Client: The target is the catalytic subunit of molybdopterin synthase from Planctomycetota. The site spans helices, strands and loops, and the binder is a nanobody, with both chains numbered sequentially.

Target: MNGSAPDSEPSRPQDRIDVAIEPGGLVPSDPATFQREEEAIGGECVFRGRTRPELHPEHGALLALDYESHPTLALQSLRTIATDVVTTFGLTALSIRHASGPVAIGETSVEIVAIAGHRDAAFGGCREAIDRLKRETPIWKRERWTETTTWSDAATPIESPGHEHGENP

Starting binder: QVQLVESGGGLVQAGGSLRLSCAASGSTFSTYSTGWYRQAPGKERELVAAISGRDDDTYYADSVKGRFTISRDNAKNTVYLQMNSLKPEDTAVYYCAAGGGSFGSDYWGQGTQVTVSS

Predicted structure:
Amino acid sequence: MNGSAPDSEPSRPQDRIDVAIEPGGLVPSDPATFQREEEAIGGECVFRGRTRPELHPEHGALLALDYESHPTLALQSLRTIATDVVTTFGLTALSIRHASGPVAIGETSVEIVAIAGHRDAAFGGCREAIDRLKRETPIWKRERWTETTTWSDAATPIESPGHEHGENP
Amino acid sequence: QVQLVESGGGLVQAGGSLRLSCAASGSTFSTYSTGWYRQAPGKERELVAAISGRDDDTYYADSVKGRFTISRDNAKNTVYLQMNSLKPEDTAVYYCAAGGGSFGSDYWGQGTQVTVSS
Repeated sequence: MNGSAPDSEPSRPQDRIDVAIEPGGLVPSDPATFQREEEAIGGECVFRGRTRPELHPEHGALLALDYESHPTLALQSLRTIATDVVTTFGLTALSIRHASGPVAIGETSVEIVAIAGHRDAAFGGCREAIDRLKRETPIWKRERWTETTTWSDAATPIESPGHEHGENP
Repeated sequence: QVQLVESGGGLVQAGGSLRLSCAASGSTFSTYSTGWYRQAPGKERELVAAISGRDDDTYYADSVKGRFTISRDNAKNTVYLQMNSLKPEDTAVYYCAAGGGSFGSDYWGQGTQVTVSS
């Protein structure tokens, strides 16, 4: 006779983590993918980064950002980030998807979906995930313009259309 | 804002060794992914080695695997590329790159020349 209550252990964070590197611009995730039988989930935060139009005085109009990575090393970095963020913020689930290769104007290069019981954890987890991704992952990019291709470089910032140079986040 | 300075390049005979340094200023470098790229005359810039932020997981291109080692010294805010058993085909300008991910500019140094004589 086994009197123990069945299935009382909580889900492990790795069971709720999904990371991927995918060629080309990302197709946004189906919102239903993140709805669970656990109906007490209160917060969902989604971040999507997209390639926006840019105009450079010498290079012309931006056509695409072309992301270069070694897929295995990049995936390892994404999984580490996701594991740490889920643990730190107590997330129910976290999905991180990043594009490889060219991502044209308007297409999505990164999508992060953070799921938590409450909004503060979802916002915090989503923000931490993108901030760490931008710093810690070995993904670099080339800028493909109408006139030439350049490597993205903080020392030569891209001007926004219709604005003076030097504006930078 | 991060500024990167490479050093350690030079002229060396085939079979020799060099150690390149990528020193960062401005902010903490210890969590940044860092890559070493090289560009030979007439060729596109190519990734040679990379080290991930935080975990120090590494990658090497097949052409240098077993000969080159990338490492990080957080106390000195520096990433190194130890290059052993150098060959004439390793002749290139070597650049370090830091940062990554979707948005914001990546950071690059100005490059250091490595010339391997036969």

Consultant: Every structure and binding effect here is computed, not measured, and may be mistaken. Initially, the binder's CDR1 and CDR2 loops meet the target around R135 and E136, while CDR3 and the framework cover target W140 and W151. Each step modifies the baseline, the best design so far.

Client: What happens to binding when the binder carries D57Y and Y107I?

Consultant: Predicted binding deteriorates, so neither is kept. In CDR2, Y57 rests against target L73, which aspartate only grazes, but in CDR3, I107 gives up tyrosine's contact with target A154. Binder E44 also loses its salt bridge to target R142. The losses may outweigh the new packing, though neither substitution is tested alone.

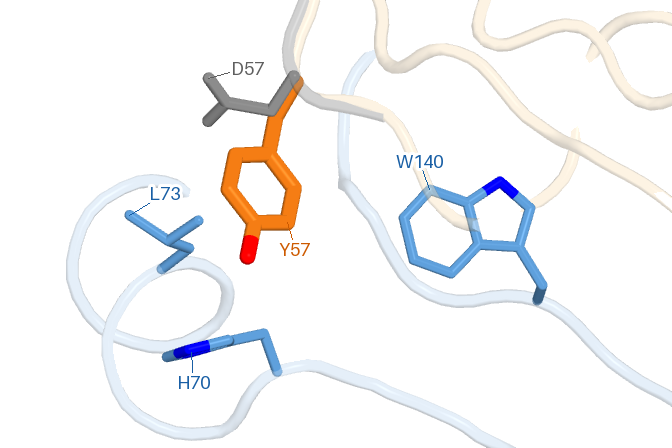
D57Y near target H70, L73 and W140, with the old binder overlaid on the new pose, the old side chain gray, the new orange and target residues blue. In every panel, a dashed line is a polar contact in that particular model; a bond that most other predictions lack is treated as absent in the text.

Client: Do D57S and S102I cost us anything in binding?

Consultant: Yes, much of the predicted binding is lost, and the baseline stands. Binder S102, in CDR3, nestles against target H98 and V110 and hydrogen-bonds to S109. Isoleucine is bulkier and has no hydroxyl, so it may not fit, but this variant cannot be placed reliably enough to tell.

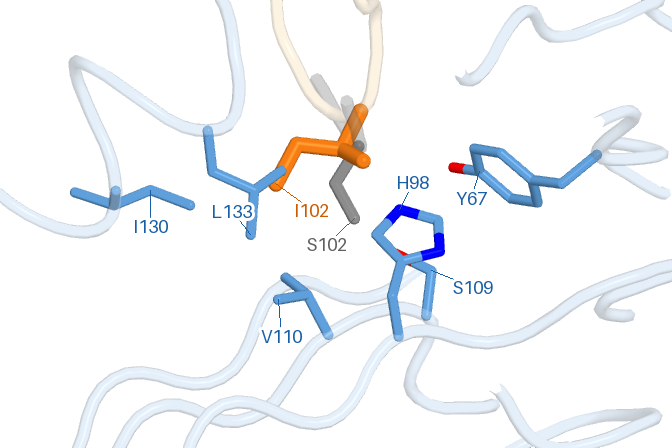
S102I among target Y67, H98, S109 and V110.

Client: Evaluate the effect of D106Q on affinity.

Consultant: Computed affinity increases, and D106Q joins the baseline. This CDR3 residue surrenders its salt bridge to target K141 but still lies against W140 and S152. Its side chain now hydrogen-bonds to the backbone of target S152 as well as K141. Glutamine's amide both donates and accepts hydrogen bonds, which may suit this exposed backbone.

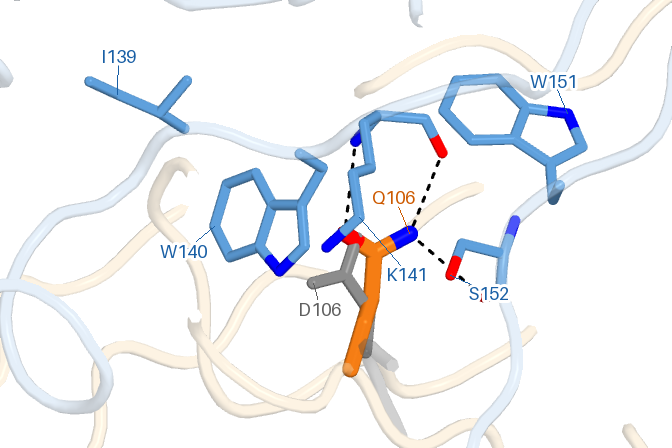
D106Q beside target W140, K141 and S152.

Client: A basic question: what does G53L do to affinity?

Consultant: It reduces predicted affinity and is dropped. Leucine in CDR2 leans on target E136, which glycine only brushes, but neighbouring binder R54 stops packing against target R132 and E136. The new contact seems to come at its neighbour's expense.

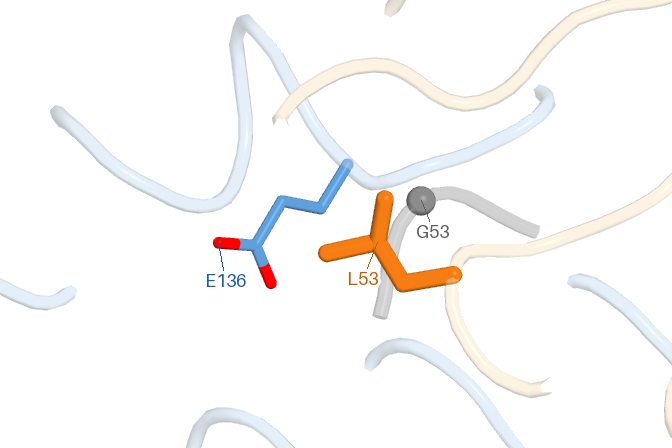
G53L next to target E136.

Client: What happens to binding with Q106Y?

Consultant: Modelled binding deteriorates sharply, so glutamine stays. No trustworthy arrangement of the complex emerges, leaving the new contacts unknown. A large, rigid ring plausibly cannot reproduce glutamine's hydrogen bonds to the backbone of target K141 and S152.

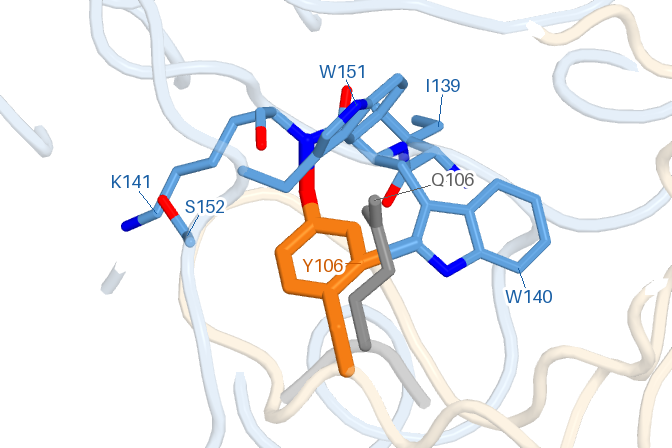
Q106Y beside target W140, K141 and S152.

Client: Is there a binding cost to S52T with G53P?

Consultant: No, the prediction is a gain, and both enter the baseline. Two glancing CDR2 contacts become close ones: T52 with target L73, and P53 with target E136. Binder G101 also gains a backbone hydrogen bond to target T137. Threonine's extra methyl suits a leucine neighbour, and compact proline may steady the loop without disturbing binder R54 as L53 does. Their separate contributions are unknown.

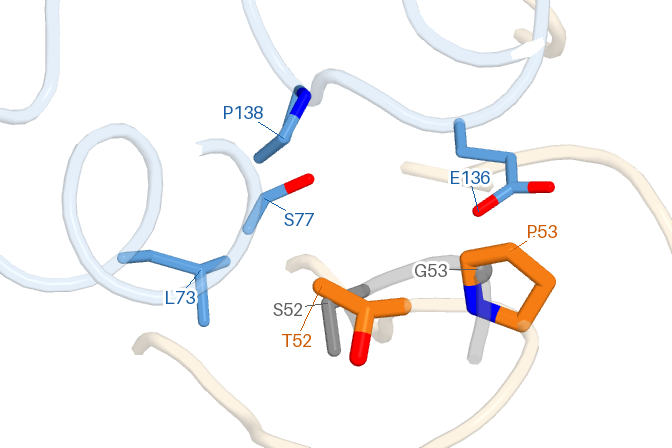
S52T and G53P with target L73, S77, E136 and P138.

Client: Assess the effect of Y32F on affinity.

Consultant: There is no discernible effect on computed affinity, so tyrosine remains. Either ring at this CDR1 position lies against target R135, suggesting that the hydroxyl adds little.

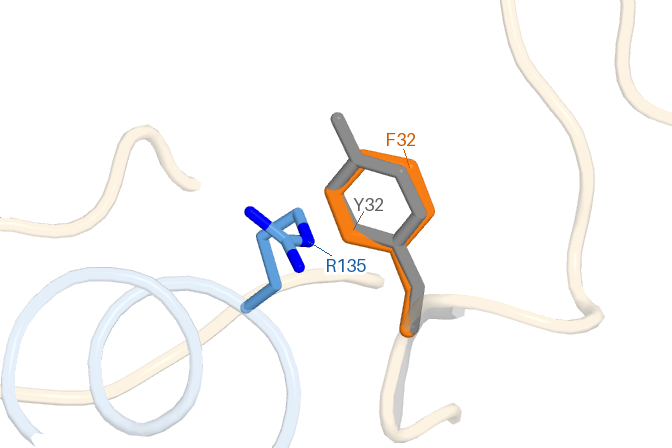
Y32F alongside target R135.

Client: What does D55E do to affinity?

Consultant: It leaves predicted affinity about where it is, and aspartate stays. The longer glutamate in CDR2 loses the hydrogen bond to target T80, and the backbone bond between binder G101 and target T137 also goes. Neither bond appears essential.

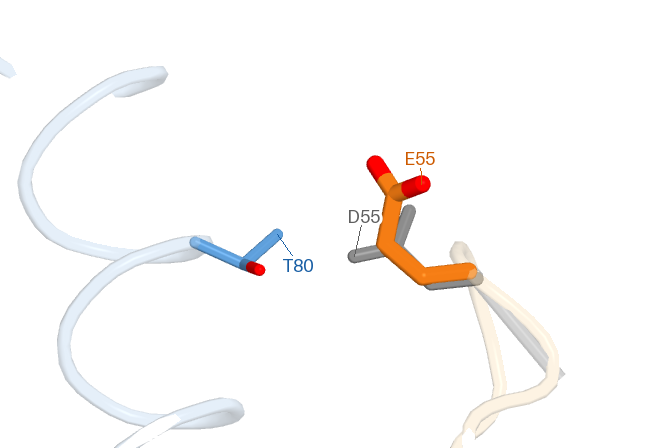
D55E near target T80.

Client: What happens when the binder carries S102H and S105R?

Consultant: Binding is expected to deteriorate greatly, so both CDR3 substitutions are discarded. R105 reaches target A154, which serine only skims, but H102 holds none of serine's contacts with target Y67, H98, S109 and V110. Binder Y37 also loses its hydrogen bond to target E68. Histidine may be too large here, although arginine could share the blame.

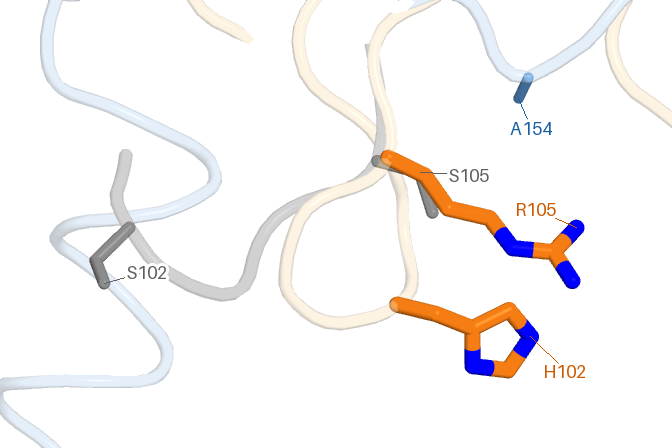
S102H and S105R with target A154, the old binder overlaid on the new pose.

Client: Does Y107F cost us any binding?

Consultant: No cost; modelled binding holds, and the baseline is unchanged. Both rings sit against target A154 and A155, and those small nonpolar side chains presumably have no use for a hydroxyl.

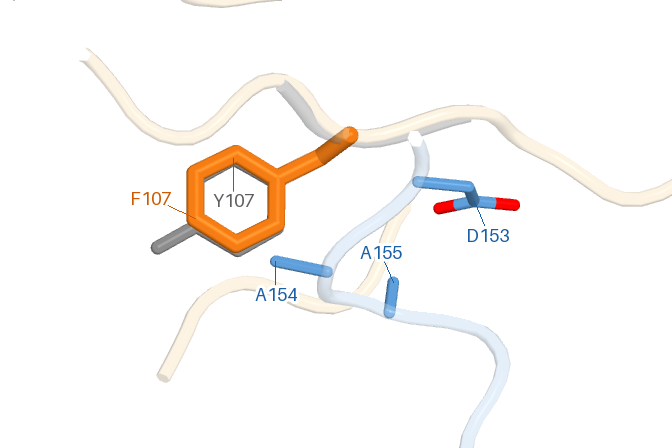
Y107F beside target D153, A154 and A155.

Client: Evaluate T31A together with A97G.

Consultant: Predicted affinity decreases, and the pair is set aside. Binder position 31, in CDR1, only skirts target R135 and E136 either way. In CDR3, A97G removes a methyl that touches target W140, and binder Y37 again loses its bond to target E68. Poorer cover for the tryptophan is a plausible cause, though this step does not isolate it.

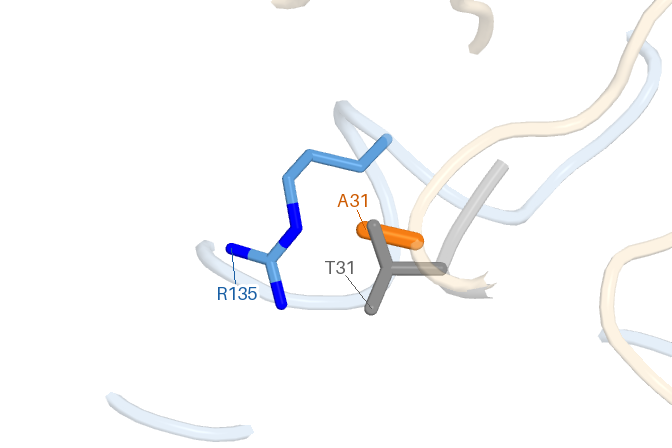
T31A near target R135.

Client: What do D57Y and G99V do to affinity?

Consultant: They reduce computed affinity steeply, so neither is carried forward. Y57 now meets target Q76, and V99 in CDR3 presses against target P138, I139 and W140. However, glycine's backbone hydrogen bond to W140 disappears, along with binder G101's bond to I139 and binder A50's packing against W140. Valine may wedge the loop out of position, but tyrosine, also present in an earlier setback, could contribute.

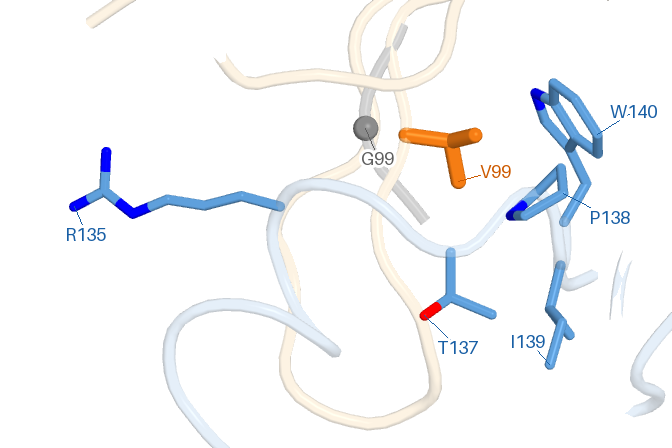
G99V beside target P138, I139 and W140.

Client: What happens to binding with T34V and S102G?

Consultant: Predicted binding improves, making this the baseline. Binder position 34, in CDR1, hardly reaches target W140 before or after. G102 sheds serine's packing and its bond to target S109, while its backbone bonds to target Y67 as well as H98. Binder G100 gains hydrogen bonds to target K134 and K141, and binder T31 gains one to R135. Glycine's flexibility may let CDR3 settle more closely, though valine could help indirectly.

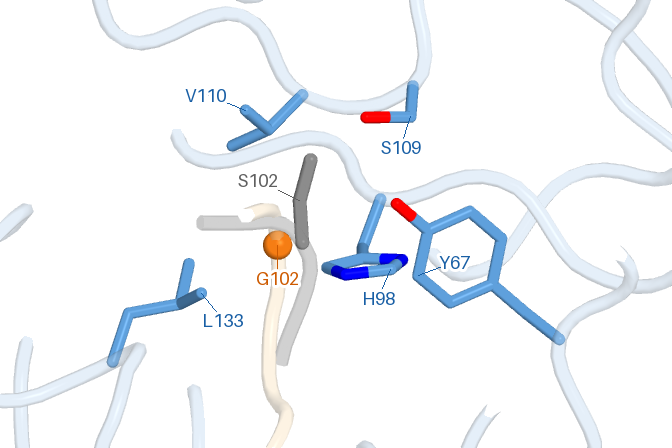
S102G among target Y67, H98, S109 and V110.

Client: Do we lose binding with R54I and S105D?

Consultant: No, binding holds in the prediction, and the baseline stays. I54 forfeits arginine's packing and salt bridge with target E136, but also removes a positive charge from beside target R132 and R135. D105 makes closer contact with target A154 than serine does. These effects may roughly cancel.

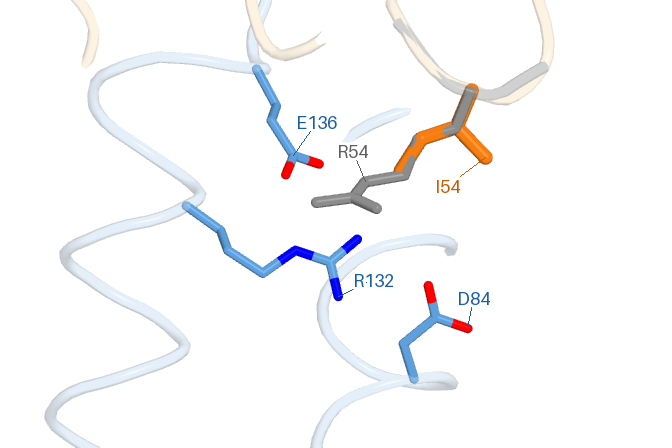
R54I near target D84, R132 and E136.

Client: Evaluate the effect of G35R and G101S on affinity.

Consultant: Modelled affinity decreases severely, so both glycines stay. R35 in CDR1 now lies against target W140. S101 in CDR3 trades a backbone bond to target K134 for bonds to T137 and I139, plus some packing. Meanwhile, binder S33 comes away from target P138 and W140, and binder Y37 loses its bond to E68. Added bulk at either position may disrupt the surrounding fit.

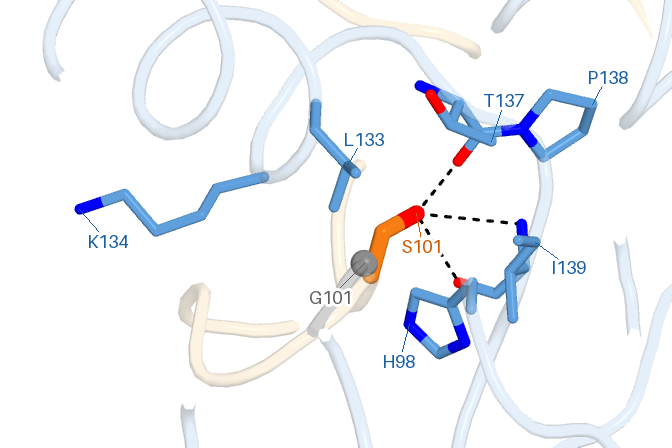
G101S among target L133, K134, T137 and I139.

Client: Which design comes out best overall?

Consultant: The one carrying T34V, S52T, G53P, S102G and D106Q. It is predicted to bind far better than the start, with a confidently modelled interface.

Final binder: QVQLVESGGGLVQAGGSLRLSCAASGSTFSTYSVGWYRQAPGKERELVAAITPRDDDTYYADSVKGRFTISRDNAKNTVYLQMNSLKPEDTAVYYCAAGGGGFGSQYWGQGTQVTVSS

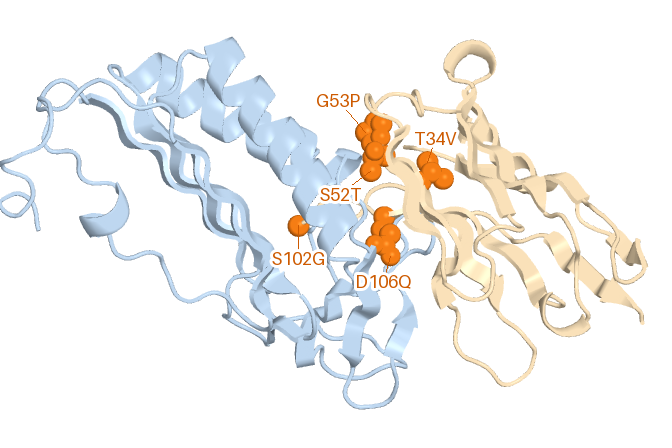
The final complex, with the target pale blue, the binder pale orange and side chains that differ from the start as orange spheres.

Client: What does this target want from a binder?

Consultant: The predictions favor a slim CDR3 that hydrogen-bonds through its backbone, with glycines at 99 to 102 reaching target W140, K134, K141, Y67 and H98. They favor glutamine at binder 106 for bonding to the target's backbone, the only gain traced to a single substitution. In CDR2, they prefer the compact pair T52 and P53 against target L73 and E136.

Target W140 is surrounded by binder S33, Y37, L47, A50, A97 and Q106, and that packing looks worth preserving. Tyrosine and phenylalanine serve about equally at binder 32 and 107, and positions 54 and 55 appear tolerant of the changes tried.

The predictions argue against leucine at 53 and tyrosine at 106. With less certainty, because the substitutions come in pairs, they also discourage glycine at 97, tyrosine at 57, isoleucine at 107 and extra bulk at 35, 99, 101 or 102. On this surface, a larger side chain often gains contacts of its own while others are lost nearby.